Target, a DUF1844 domain-containing protein from the FCB group of bacteria: MAEETLSNEQQTELLFMQLVMMFQGMAMQQLGKVMNPMTQKVERDLGQAKNFIDLLSMLEAKTKGNLTDNEEKLLQQSLFDLRMNYVDEMKKADSPEESSESAENAEPKAPADTEETTESETTEGEDSAS
Starting binder, an 86-residue minibinder: SKKEEKFRKKIRKYVKKELKKLKKKIKKGKISEEEKAEIIYKILEKLVEMAKDVNPFIYMQFYYAKYFFKKNPDLALYYLELLPKQ

The two are predicted to dock like this:
Amino acid sequence: MAEETLSNEQQTELLFMQLVMMFQGMAMQQLGKVMNPMTQKVERDLGQAKNFIDLLSMLEAKTKGNLTDNEEKLLQQSLFDLRMNYVDEMKKADSPEESSESAENAEPKAPADTEETTESETTEGEDSAS
Amino acid sequence: SKKEEKFRKKIRKYVKKELKKLKKKIKKGKISEEEKAEIIYKILEKLVEMAKDVNPFIYMQFYYAKYFFKKNPDLALYYLELLPKQ
């Protein structure tokens, strides 16, 4: 009996913690810091990460003054960690080295434009085009 | 669901057992803060393993909790104290 049930406040605390940890985990996943256990892949979508961080920021604003100490500590630590990682990942996305490598890999000519130019040059190599 | 009820009974029994063992070590004064954090993390690892085949939502809930609580052992302990009472 002594350990059997949660108070109403403890029940809401547990739900709040689960909610925050879920969105924090999804944000970290989209920052590339946590593997998606369902797909076994590391995902990275900084726009989605920002969306989850913005959701938690909204939650902080709308719950101000109404959180228990444990709820506030969890939410504050979640947002601090996410914001730090988001800034770091945004810096990586803006790296000139990464941009150069991406542009180089994407430089295989657009098929439409290449096909127009290739058709002019392909006149000489018509056999390979058939 | 039946899988979820079975899972909840398993974690209730497991977490109560492990927390009782941890509290005995704390009472005896034979545990450092680092050792306490390690025990808590191992409990969370086992919960993730037990949740793996229940359903994707429950699995991901414990998966993310383990990641988060690695750096937050006091919050983790509070979370674990609430789980068996759910």

The target sequence may represent one domain of a longer protein, and DUF marks a domain of unknown function. The site combined helical residues, from Gln10 to Gln29 and from Asn70 to Asp81, with two loop stretches, Glu3 to Leu6 and Val34 to Met38. It was rich in methionine and leucine, with acidic residues at Glu3, Glu4, Glu13 and Asp81. In the starting model, the binder's third helix lay over the methionine-rich surface and the 34–38 loop, its fourth helix reached Glu13, Leu14 and the loop near Leu6, and Lys16 on its first helix paired with Glu4. All structures and all effects on binding reported here were computed; none was measured. Substitutions were made on the template, meaning the best design so far, and a design replaced the template only if it ranked better.

The first design carried K16M, on the first helix, and F62N, on the third. The pair was predicted to be beneficial, and it became the template. The contacts do not explain the gain: Lys16 had formed a salt bridge with target Glu4, whereas Met16 only grazed that residue, and position 62 had no steady target contact before or after.

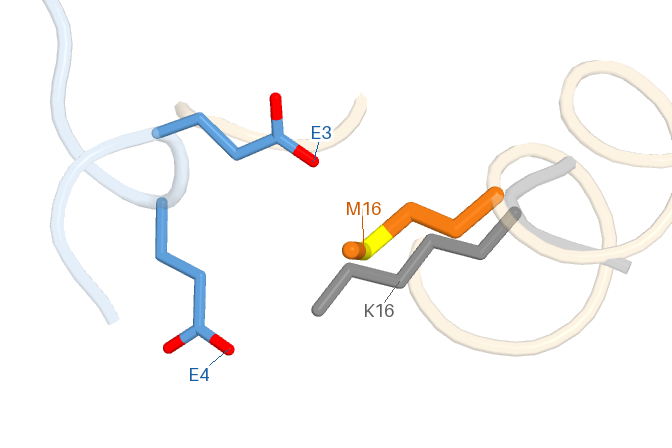
Close-up of K16M near target Glu3 and Glu4, with the old side chain in gray, the new one in orange and the target's residues in blue. The close-ups each come from a single predicted structure, whose polar contacts are dashed; the text goes by what most predictions agree on, which may be fewer bonds.

Y59N on helix 3 and L82K on helix 4 were combined next, and the design ranked worse than the template, which stayed in place. Tyr59 had packed against target Pro37 and Met38; Asn59 kept only Met38. Lys82 still touched Leu6, Gln10 and Leu14, as Leu82 had. Elsewhere, Met60 lost Pro37 and Tyr63 lost its hydrogen bond to the backbone of Met35, while Tyr79 and Gln86 gained hydrogen bonds to Gln18. A charged lysine probably suits the leucines here less well than leucine did, though the pair cannot be separated.

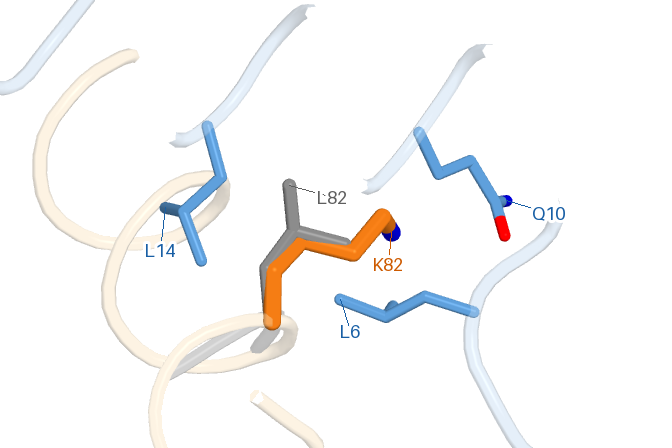
Close-up of L82K near target Leu6, Gln10 and Leu14, with the old binder laid onto the new pose.

Y59R and Y67F, both on helix 3, were predicted to be neutral together, so the template was kept. Arg59 lost Pro37 but held Met38. Tyr67 had packed on Met28 and Val34, and Phe67 retained only Val34. Phenylalanine keeps the aromatic ring of tyrosine, which may be why so little changed at position 67.

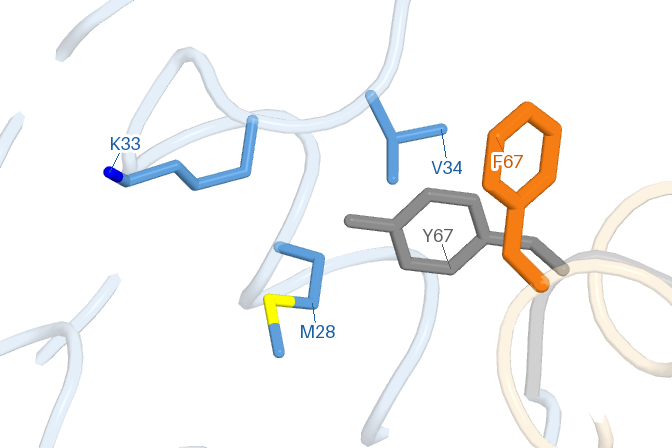
Close-up of Y67F near target Met28, Lys33 and Val34.

The following design joined M60T to Y64W, again on helix 3. Its computed binding went down, and the template did not change. Thr60 still packed on Pro37 and Met38. Trp64 kept Tyr64's contacts with Met22, Gly25 and Met26 and its hydrogen bond to Gln29, and it also packed on Gln29. What disappeared was the hydrogen bond from neighboring Tyr63 to the backbone of Met35, a loss that may have contributed.

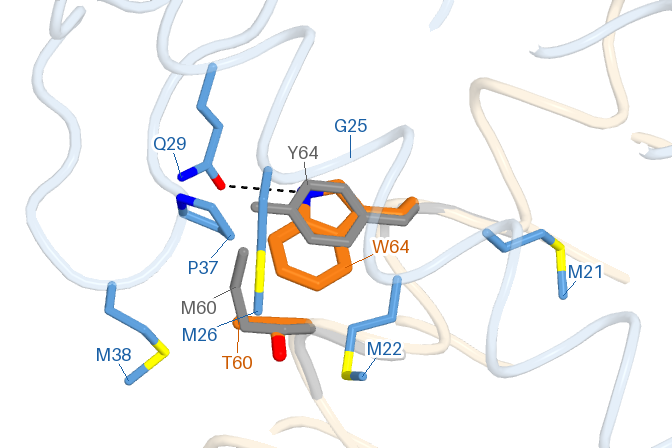
Close-up of Y64W and M60T near target Met22, Met26, Gln29, Pro37 and Met38, with the old binder laid onto the new pose.

On helix 4, Y78N and L83A were introduced together and ranked level with the template, which was retained. Tyr78 had both packed on and hydrogen-bonded to Glu13; Asn78 kept the hydrogen bond and the packing on Asn70. Leu83 had made only marginal contact with Leu14 and Gln18, and Ala83 grazed Leu14 alone. Nearby, Leu75 exchanged Leu74 for Gln77, Asn72 also packed on Gln77, and Gln86 gained a hydrogen bond to Gln18. The surviving polar link to Glu13 probably helped asparagine stand in for tyrosine.

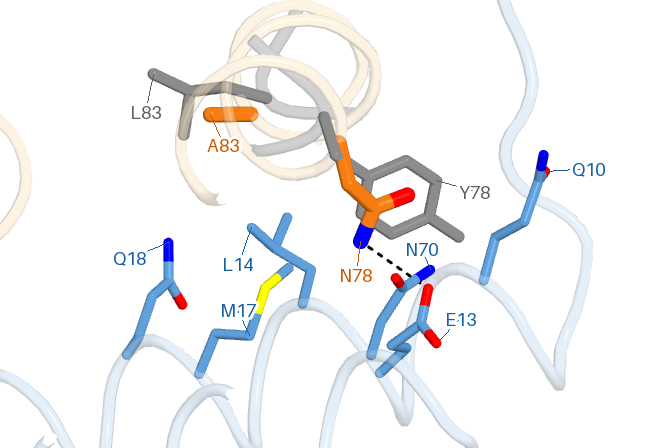
Close-up of Y78N and L83A near target Glu13, Leu14, Gln18 and Asn70.

F68D on helix 3 and L82M on helix 4 were predicted to be deleterious in combination, and the template stood. Phe68 had packed on Met21, Gln24, Leu74 and Ser78; Asp68 reached only the first two. Met82 kept all of Leu82's contacts. Phe69 lost Leu74 and Tyr79 lost Met17, although Asn72 gained a hydrogen bond to Gln77. A small, charged aspartate is likely a poor replacement for phenylalanine beside Met21 and Leu74.

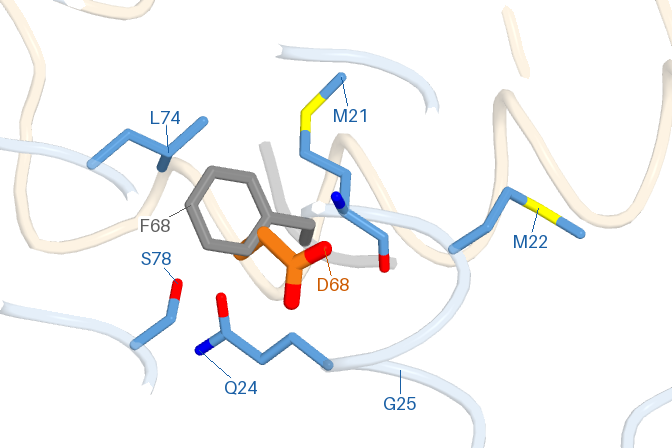
Close-up of F68D near target Met21, Gln24, Leu74 and Ser78.

The next design paired M16N with Y64W and ranked lower than the template, which remained in use. Met16 had only grazed Glu4, and Asn16 made no steady contact. Trp64 preserved Tyr64's packing on Met22, Gly25 and Met26 and its hydrogen bond to Gln29. The contacts therefore give no clear reason for the drop. Tryptophan's larger side chain may fit this surface less comfortably, which would agree with the earlier Y64W design, but neither design tested it alone.

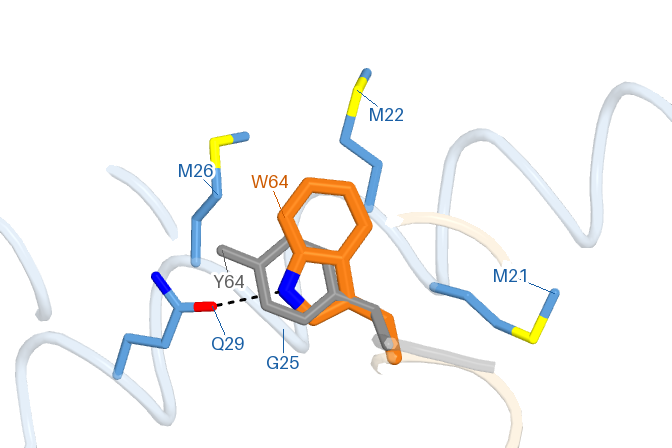
Close-up of Y64W near target Met22, Gly25, Met26 and Gln29.

F68M and K85E, on helices 3 and 4, were predicted to be deleterious as a pair, and the template was unchanged. Met68 kept Met21, Gln24 and Leu74, lost Ser78 and gained Val20. Lys85 had packed on Glu3, Glu4 and Leu6; Glu85 retained only Leu6. Tyr64 gained Met21 while Phe69 lost it. Repulsion between the new glutamate and the target's acidic Glu3 and Glu4 is a plausible contributor.

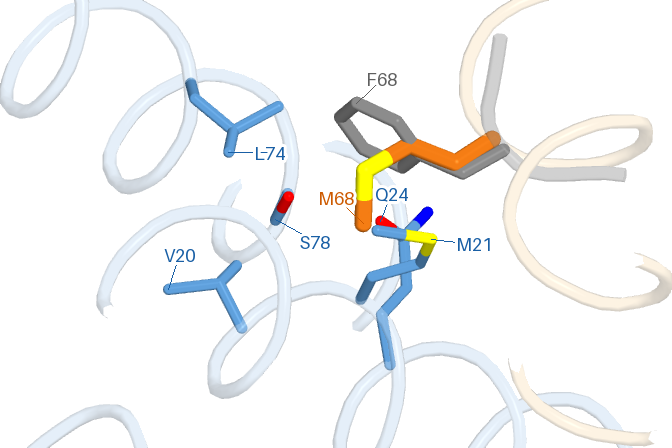
Close-up of F68M near target Val20, Met21, Gln24, Leu74 and Ser78.

Q61W on helix 3 and Y79I on helix 4 together ranked worse, leaving the template as it was. Trp61 kept Gln18 and added Met22. Tyr79 had packed on Leu14, Met17 and Met21, but Ile79 held only Met17. Isoleucine is smaller than tyrosine and has no aromatic ring, so it probably covered this greasy patch less fully.

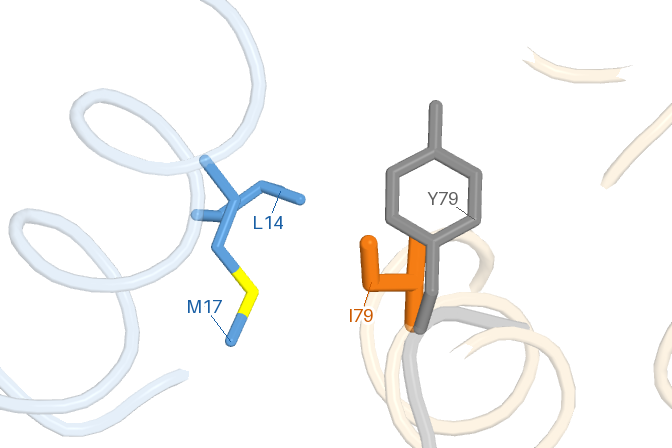
Close-up of Y79I near target Leu14 and Met17, with the old binder laid onto the new pose.

Y64F and K85L were predicted to be neutral in combination, and the template was not replaced. Phe64 gave up the hydrogen bond to Gln29 but packed on that residue, while keeping Met22, Gly25 and Met26. Leu85 lost Glu3 yet still packed on Glu4 and Leu6. Phenylalanine's retained aromatic bulk may have made up for the missing hydroxyl.

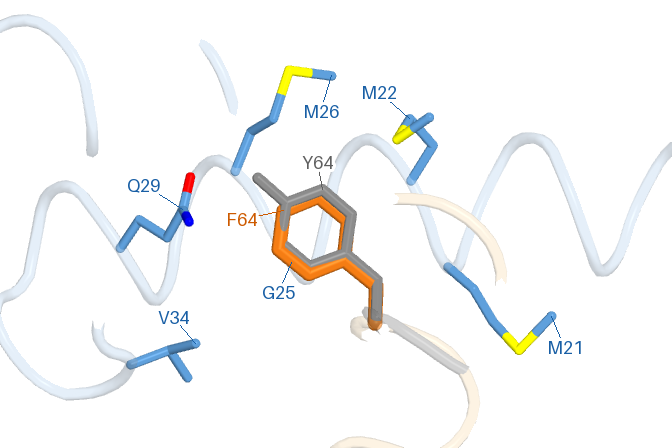
Close-up of Y64F near target Met22, Gly25, Met26 and Gln29.

With P56A and Y59V, both on helix 3, computed binding went down and the template was held. Ala56 still packed on Met38, as Pro56 had. Val59 kept Met38 but lost Pro37, and Tyr63 lost its hydrogen bond to the backbone of Met35. Since Y59R also gave up Pro37 in a neutral design, that loss alone seems an insufficient explanation; the missing hydrogen bond may have added to it.

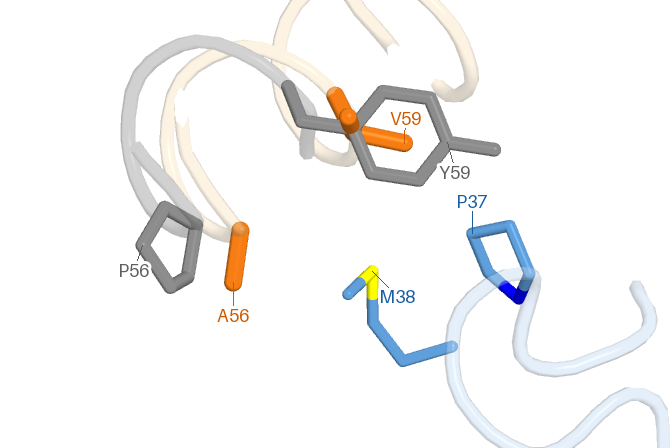
Close-up of Y59V and P56A near target Pro37 and Met38.

Y67A and K71R, toward the end of helix 3, were predicted to be beneficial together, and this design became the new template. Tyr67 had packed on Met28 and Val34, whereas Ala67 scarcely touched Val34. Lys71 had made no steady contact, but Arg71 packed on Met28 and formed a salt bridge with Asp81. The new pairing of opposite charges probably helped, though the two substitutions were not tested apart.

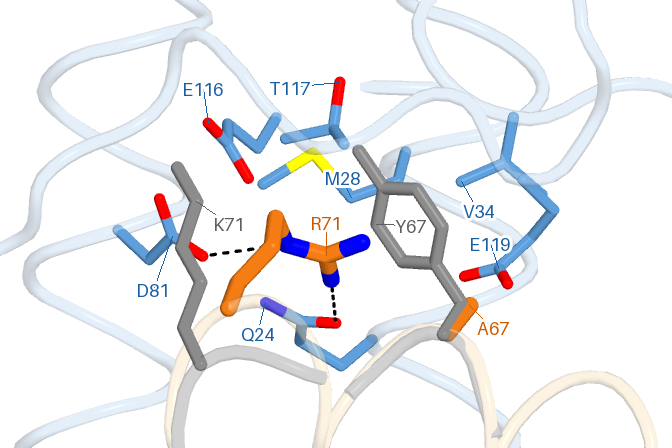
Close-up of K71R and Y67A near target Met28, Val34 and Asp81, with the old binder laid onto the new pose.

On this template, M16R and A67Q ranked about the same, and neither was carried forward. Arg16 formed a salt bridge with Glu4, and Gln67 packed on Val34, which Ala67 had only brushed. Both residues gained contact without a predicted benefit, perhaps because burying polar or charged groups also costs them water.

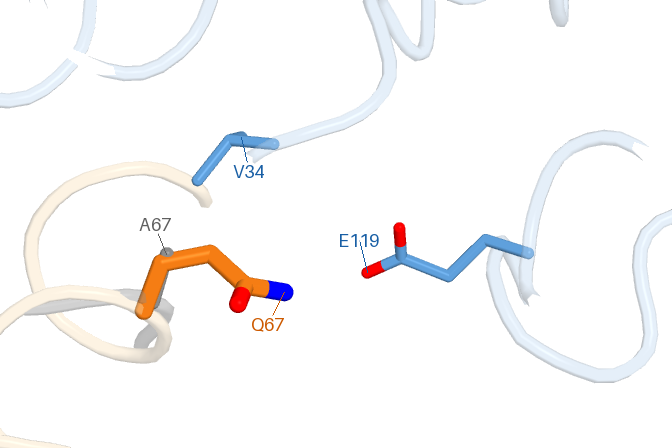
Close-up of A67Q near target Val34 and Glu119.

L75F, in the loop after helix 3, and Y78R, on helix 4, were predicted to be neutral together, so the template persisted. Phe75 kept Lys73 and Leu74 but exchanged Asn70 for Gln77. Arg78 replaced Tyr78's hydrogen bond to Glu13 with a salt bridge and lost Asn70. Leu82 gained Glu13, whereas Arg71 lost its salt bridge with Asp81 and Lys85 its hydrogen bond to the backbone of Glu3. Arginine's positive charge suits Glu13, but these losses may have offset it.

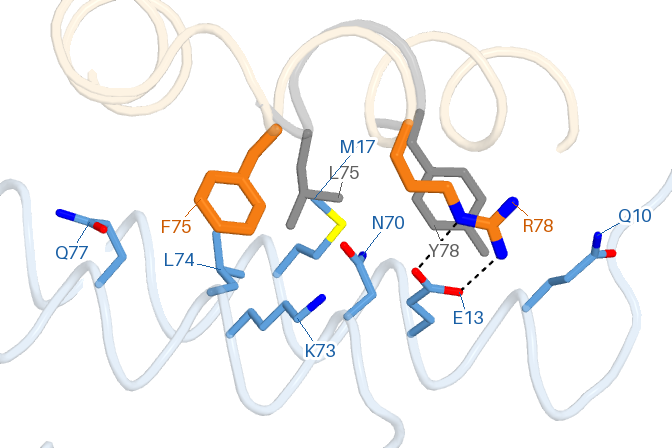
Close-up of L75F and Y78R near target Glu13, Asn70, Lys73, Leu74 and Gln77.

Y63L on helix 3 and N72Q in the following loop were predicted to be strongly deleterious as a pair, and the template was kept. Tyr63 had packed on Val34 and Pro37 and hydrogen-bonded to the backbone of Met35; Leu63 retained only Pro37. Gln72 still packed on Gln77 but lost Asn72's hydrogen bond to Asp81. Arg71 also lost its salt bridge with Asp81, while Phe69 gained Met17. Leucine's side chain cannot form hydrogen bonds, which probably accounts for part of the large drop.

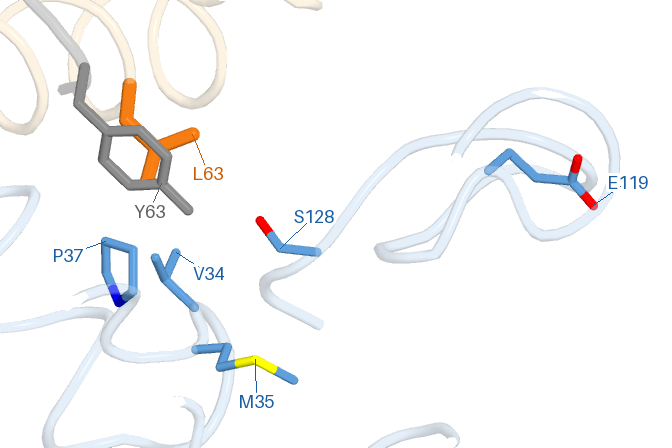
Close-up of Y63L near target Val34, Met35 and Pro37.

Y63Q was then combined with K66R, also on helix 3, and the design ranked far worse than the template, which was retained. Gln63 lost Val34 and the hydrogen bond to the backbone of Met35, and merely brushed Pro37. Position 66 had no steady target contact with either residue. Tyr59 lost Pro37, while Phe68 gained Gln77. Glutamine is polar but lacks an aromatic ring, and it probably could not replace tyrosine's packing on the loop.

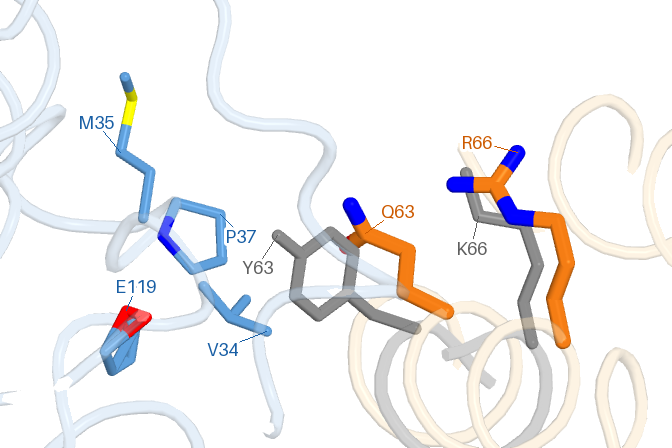
Close-up of Y63Q and K66R near target Val34, Met35 and Pro37.

The overall best was therefore the template carrying K16M, F62N, Y67A and K71R, which was predicted to bind better than the starting design: SKKEEKFRKKIRKYVMKELKKLKKKIKKGKISEEEKAEIIYKILEKLVEMAKDVNPFIYMQNYYAKAFFKRNPDLALYYLELLPKQ

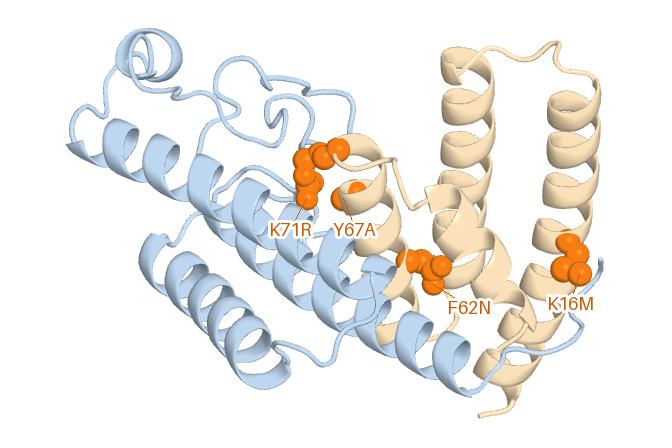
The whole final complex, with the target in pale blue, the binder in pale orange and the side chains that differ from the start shown as orange spheres.

The predictions favored a binder that covers the target's methionine- and leucine-rich surface with large, mostly aromatic side chains from helix 3 and helix 4. Tyr63 stood out: both designs that replaced it fell far behind, and it alone joined packing on Val34 and Pro37 to a hydrogen bond with the backbone of Met35. Every design that lost this bond ranked worse, although each also carried other changes. Phe68 and Tyr79 appeared to need their aromatic bulk over Met21 and its neighbors, with the same reservation about paired substitutions. At position 64, tyrosine or phenylalanine was favored over tryptophan.

Other positions were more forgiving. Position 78 accepted tyrosine, asparagine or arginine, all of which kept a polar or charged link to Glu13. Position 59 accepted arginine in one neutral design, but asparagine and valine appeared only in poorer ones. Position 67 tolerated small or polar residues, and Arg71 offered a useful partner for Asp81. Leucine remained the safest choice at position 82, where neither alternative was tested alone. Near Glu3 and Glu4, lysine or leucine at position 85 was preferable to glutamate. The main things to avoid were acidic side chains against the acidic loop or the greasy surface, loss of the tyrosine at position 63, and the assumption that an added contact brings stronger predicted binding.